# Fitting a helical minibinder to CodY

Binding a β-sheet face where oily and charged side chains lie together poses a chemical problem: how can a partner cover the hydrocarbon without stranding the charges away from water? The target here was such a surface on CodY, a global transcriptional regulator of Bacillota, and the binder was an 83-residue minibinder that approached it with helices 1 and 2.

Target sequence: MVLGEYAATVIGMEILREKHSEVEKEARDKAAITMAINSLSYSEKEAIEHIFEELGGTEGLLIASKVADRVGITRSVIVNALRKLESAGVIESRSLGMKGTFIKVKKEKFLDELEKSK

Starting binder: SPISPSELISAMWEYLDRLEQLEALIAAEGGGDGDAEAELEELEDLFVEVITLAQQGRPQYLEAFEEFRRRLEAALEAARAAQ

Backbone model:
């Protein structure tokens, strides 16, 4: 009886520890996402919205010059927006020079928060 | 069943690592010969083509992916043998 009660208590404490860790991660991610979105200029936020609409998901290839031409903004706006998101740990990117940039969303709630901010 | 467009796009991050490995191997040989550098540039173009076809949902992405994989592995093998 006493060992069974002790084992149940230890299991319960581990479950609570795991839940607390997940809640802390979610809070950190939301804070990072919110700060990153708030750091974007109006043009930068528009650029990011168009980029992810074209990708249709959380990762893919972006050709910055093509997006810039189509939406009427400069490549520097796109580059600055991506740099801000990457600095905040919201995305990861790998450059192929003039051939494009391969990007991936690192914080899964980013697209949801971006949609809410419209 | 064949790899889906989204699964392929996700997998292509690993192939970027392999392209960087190929570039480093060619550079270690003092830039290699012009054939190796030309093949690397063609592989980078093919990488972009594979992802673009997948993003557009065009069925040719599977054939392009197989060709990309085959040529990349051959280039890596040749570059390692030249070490």

All structures, and all judgments of whether a change strengthened, weakened or preserved binding, came from computation rather than experiment. Each trial was made on the best design so far, called the template, and compared with it.

## The edge around CodY's E59 and L61

Trial 1 made the replacements S10R/Q55M. On helix 1, S10 had hydrogen-bonded to target E59; on helix 2, Q55 had rested against target G60 and L61, hydrogen-bonding to the latter's backbone. The pair left the predicted hold far looser, and no reliable binding arrangement emerged. Methionine cannot reproduce an amide's hydrogen bonding, and arginine may have been too bulky.

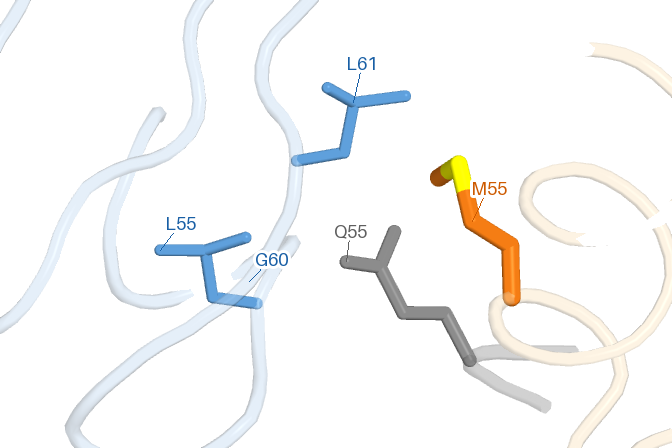
Q55M laid onto the earlier pose near target L55, G60 and L61, with the old side chain gray, the new one orange and target residues blue. Throughout, dashed lines are the polar contacts of just the one model drawn; some don't hold up in repeat predictions, and the text doesn't count them.

Trial 2 introduced S6R/E41D. S6, on helix 1, had no lasting contact, and E41, on helix 2, only grazed target K99. Per the model, the pair probably enhanced recognition, and it became the template. R6 hydrogen-bonded to the backbone of target L55 and E59, while the shorter D41 formed a salt bridge with target K99. Either could have helped, despite Q55 losing its packing against target L61.

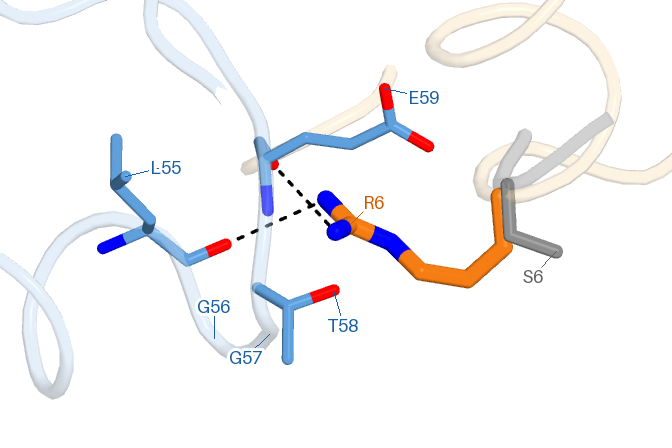
S6R beside target L55, G56, G57, T58 and E59.

Trial 3 tested E44H/I51H on helix 2, where E44 had leaned on target K99 and I51 on target L61 and F102. Owing to these replacements, the modelled complex weakened. H44 added target L96, and H51 added G60 and a hydrogen bond to the L61 backbone, but binder W13 lost its hydrogen bond to target E59. The rings may have disturbed the fit nearby.

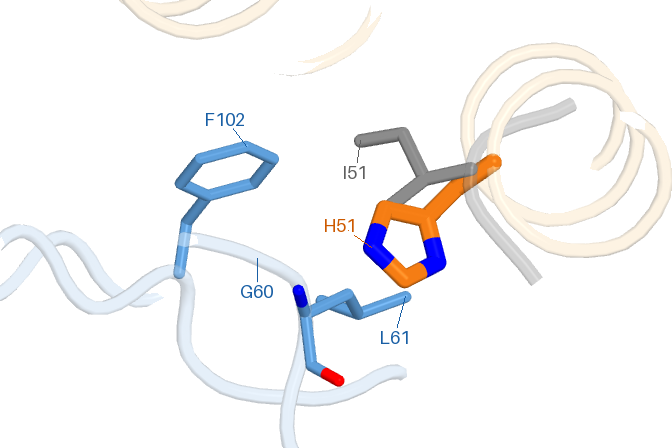
I51H with target G60, L61 and F102.

## The strand face around CodY's R94 and F102

Trial 4 was W13I, on helix 1. The tryptophan had spread across target E92, R94, F102, I103 and K104 and hydrogen-bonded to E59. The replacement left the predicted hold looser. I13 reached only target F102, from which binder M12 and F47 withdrew. Isoleucine apparently could not stand in for the indole's broad face and NH donor.

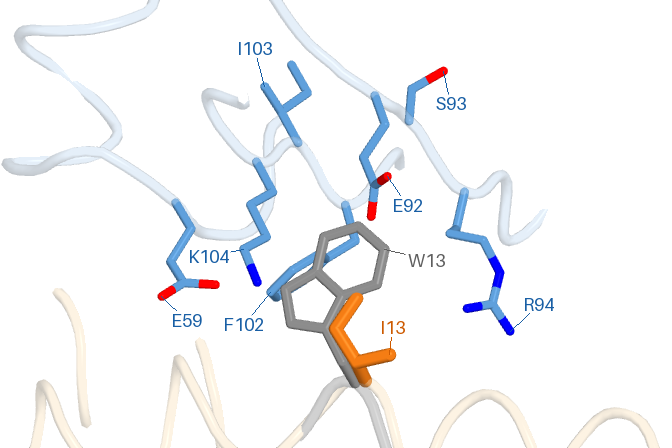
W13I among target E59, E92, S93, R94, F102, I103 and K104.

Trial 5 combined L16V/E20Q on helix 1. L16 had touched target R94, L96 and F102, and E20 had paired with the charge of R94. Per the model, recognition was probably severely impaired. V16 fell short of target L96, and Q20, now without a salt bridge, merely brushed target S95. Poorer hydrophobic filling was a plausible cause, though neither replacement was tested alone.

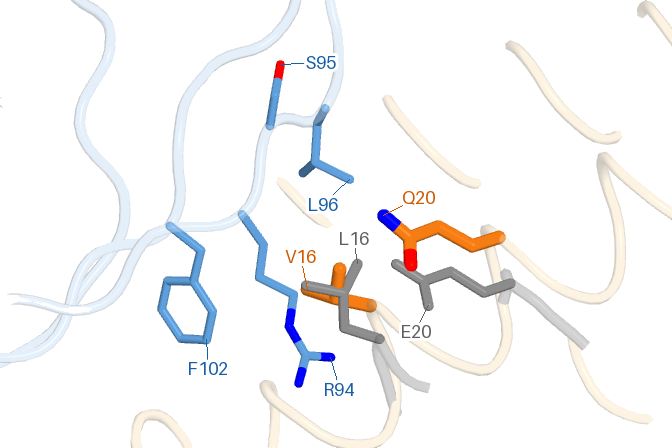
L16V/E20Q near target R94, S95, L96 and F102.

Trial 6 placed V48I/Q55F on helix 2. V48 had contacted target L61 and K99, while Q55 touched G60 and bonded to the L61 backbone. With this pair, the computed complex weakened greatly. I48 additionally reached target L96 and F102, and F55 lay against G60 and L61, but the backbone hydrogen bonds made by binder positions 55 and 6 vanished. Extra oily contact seemingly could not repay the polar losses.

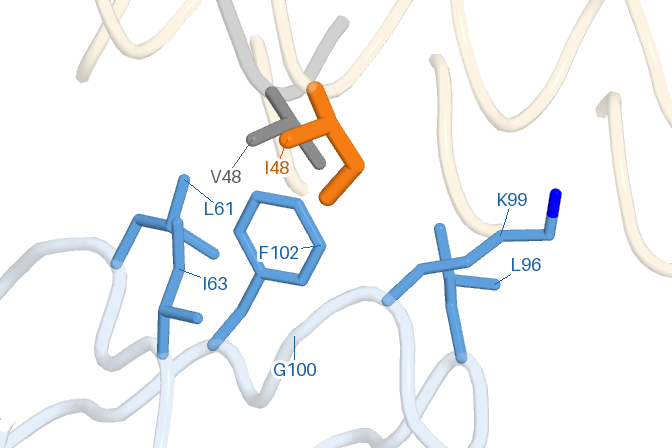
V48I amid target L61, I63, L96, K99, G100 and F102.

Trial 7, L16T, revisited the leucine lying against target R94, L96 and F102. It left the predicted hold looser. T16 hydrogen-bonded to target R94 but missed L96, while E20's salt bridge and W13's bond to target E59 disappeared. As with valine, a short, β-branched side chain probably underfilled the space.

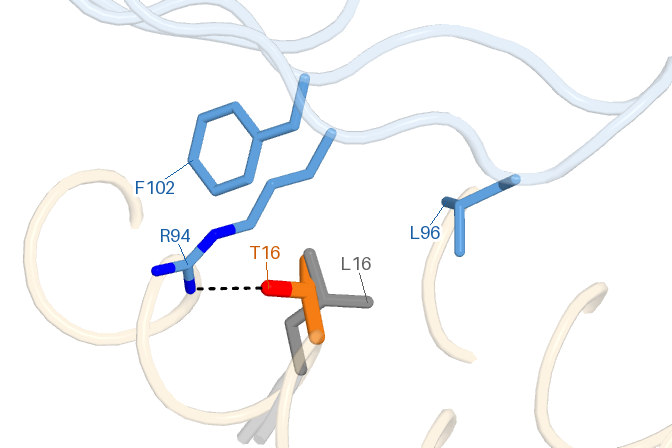
L16T facing target R94, L96 and F102.

## Helix 2, outside and inside the interface

Trial 8 made E37L/E42R, replacing glutamates that had no persistent target contact. Per the model, recognition probably remained intact, and the template was retained. Neither new residue engaged CodY, which likely explained the tolerance for such different chemistry.

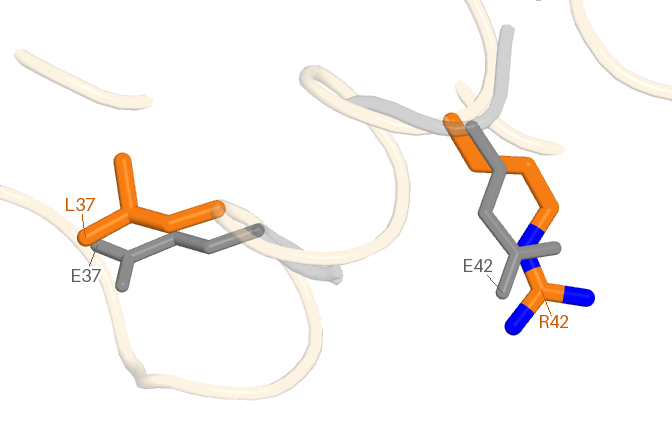
E37L/E42R, with no target residue close enough to be drawn.

Trial 9 was F47V, whose original ring had sat against target L96 and F102. Owing to this replacement, the modelled complex weakened sharply. V47 scarcely reached target L96 and missed F102, and the distant binder R6 lost its backbone hydrogen bonds. Removing the ring probably opened a gap in the hydrophobic center.

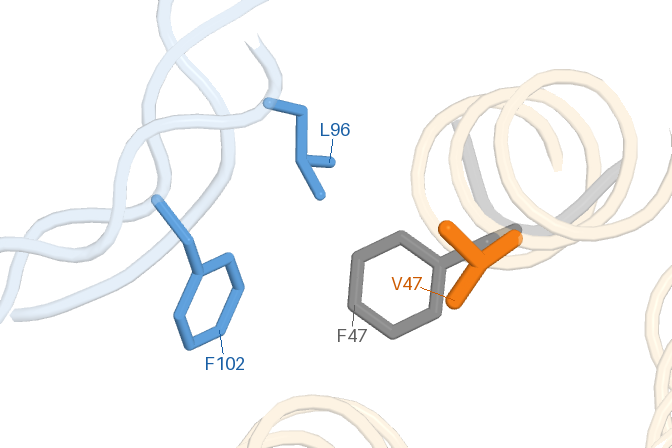
F47V opposite target L96 and F102.

## Helix 1 along CodY's R94

Trial 10 joined W13M/D17E. W13 had covered the target's strands and bonded to its E59, and D17 had formed a salt bridge with target R94. The predicted hold became far looser. E17 preserved the bridge, but M13 touched only target E92, R94 and F102, and binder L16 and F47 lost F102. This echoed W13I, although D17E may have contributed.

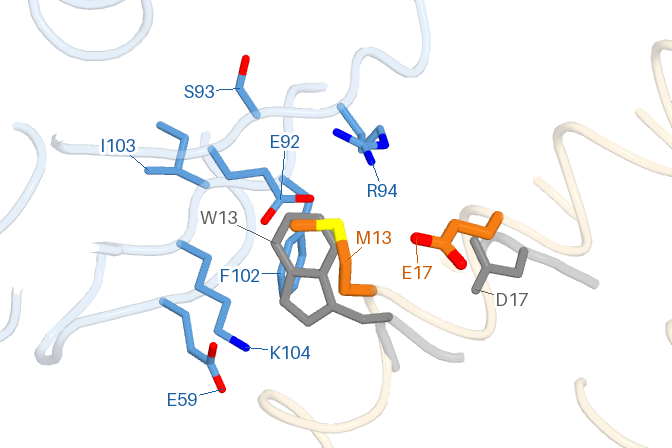
W13M/D17E with target E59, E92, S93, R94, F102, I103 and K104.

Trial 11, E20K, reversed the charge of the glutamate paired with target R94. Per the model, recognition was probably preserved, and the template stood. K20 only skimmed target S95. The lost bridge thus seemed dispensable, perhaps because D17 still partnered the arginine, which cast more suspicion on L16V in trial 5.

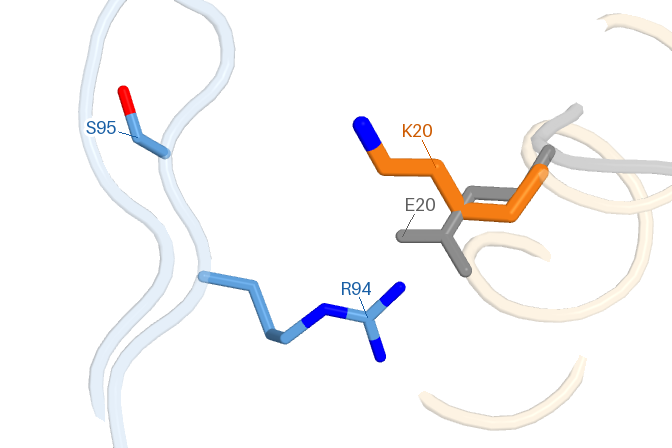
E20K near target R94 and S95.

## Both helices around CodY's E59, L61 and F102

Trial 12 paired S10P/V48L. S10 had bonded to target E59, and V48 had nestled against target L61 and K99. Owing to the pair, the predicted complex weakened drastically, with no dependable docked structure. Proline can distort a helix and leucine may have crowded the interface, but their effects could not be separated.

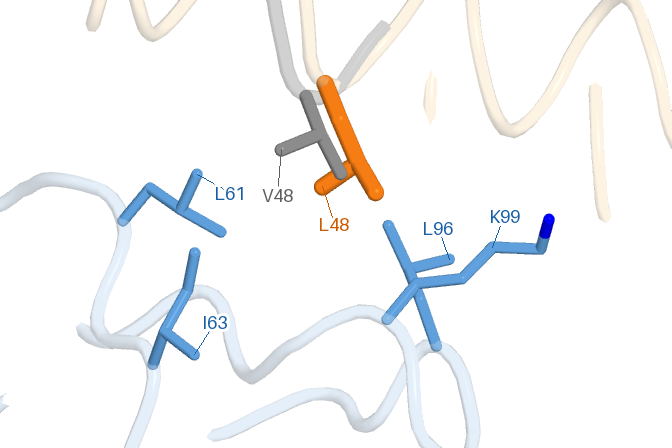
V48L near target L61, I63, L96 and K99.

Trial 13 was I51S, at the isoleucine touching target L61 and F102. It left the predicted hold tighter and became the template. S51 contacted only target L61, against which binder Q55 packed once more. A smaller side chain may have let helix 2 settle, consistent with the setback involving histidine here, although the contacts alone did not explain the gain.

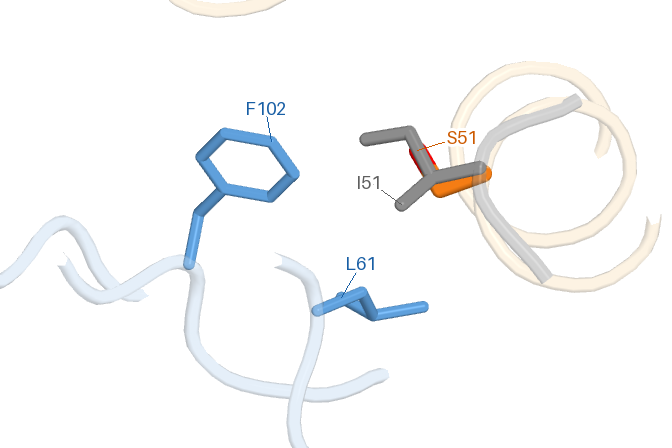
I51S beside target L61 and F102.

Trial 14 introduced L16Y/T52M. L16 had contacted target R94, L96 and F102, whereas T52, on helix 2, barely reached target L61 and I63. Per the model, recognition probably suffered greatly, and no trustworthy pose was found. Both replacements added bulk, and either might have kept the surfaces from closing.

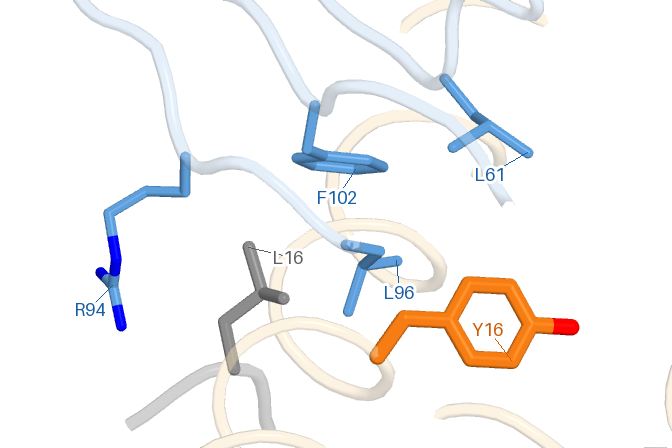
L16Y laid onto the earlier pose, with target L61, R94, L96 and F102.

Trial 15 made S10K, at a serine that now only grazed target E59. Owing to it, the computed complex weakened greatly. The binder shifted, K10 found no stable partner, and W13 lost its hydrogen bond to target E59. Serine's compact, polar shape perhaps suited this spot better than a complementary charge did.

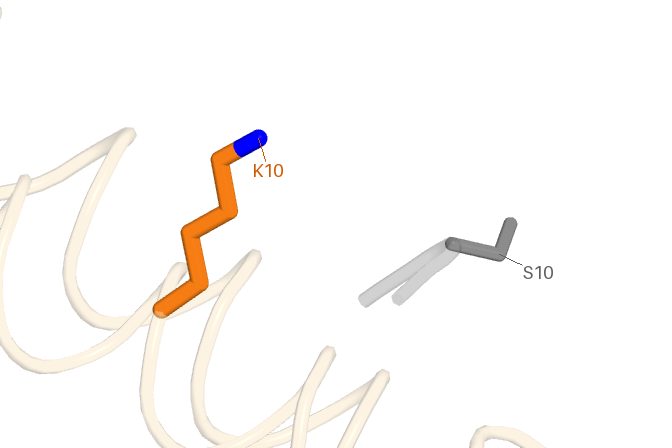
S10K, with the old binder laid onto the new pose and no target residue close enough to be drawn.

Trial 16 tested S10A/F47M, replacing that lightly touching serine and the ring against target L96 and F102. The predicted hold was far looser, and no convincing arrangement remained. Alanine lacks the hydroxyl and methionine the flat aromatic face; earlier trials made either loss a credible cause.

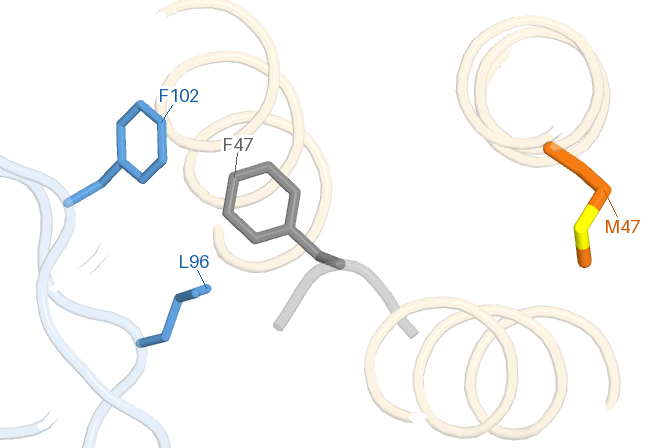
F47M laid onto the earlier pose, beside target L96 and F102.

## The assembled interface

The best design carried S6R/E41D/I51S and was predicted to bind far better than the starting binder, through a confidently modelled interface.

Final binder: SPISPRELISAMWEYLDRLEQLEALIAAEGGGDGDAEAELDELEDLFVEVSTLAQQGRPQYLEAFEEFRRRLEAALEAARAAQ

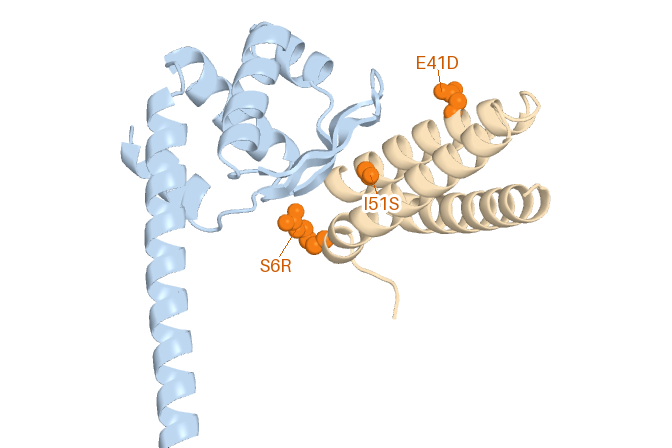
The final complex, with the target pale blue, the binder pale orange and side chains differing from the start as orange spheres.

The predictions favored a hydrophobic center on the binder: a broad, hydrogen-bonding indole at 13, leucine at 16 and an aromatic ring at 47, together covering target F102, L96 and R94. Beside target L61, they favored a small serine at binder position 51 and, less certainly, valine at 48 and a backbone-bonding glutamine at 55.

At the rim, binder D17 paired with target R94, and D41 and D45 with target K99, while E20's charge appeared optional. R6 arrived together with D41, but its hydrogen bonds did not persist in the final model, so its value stayed uncertain.

The predictions argued against shrinking binder residues 13, 16 or 47, replacing S10, or adding bulk along helix 2 from 48 to 55, though that last warning rested only on paired replacements.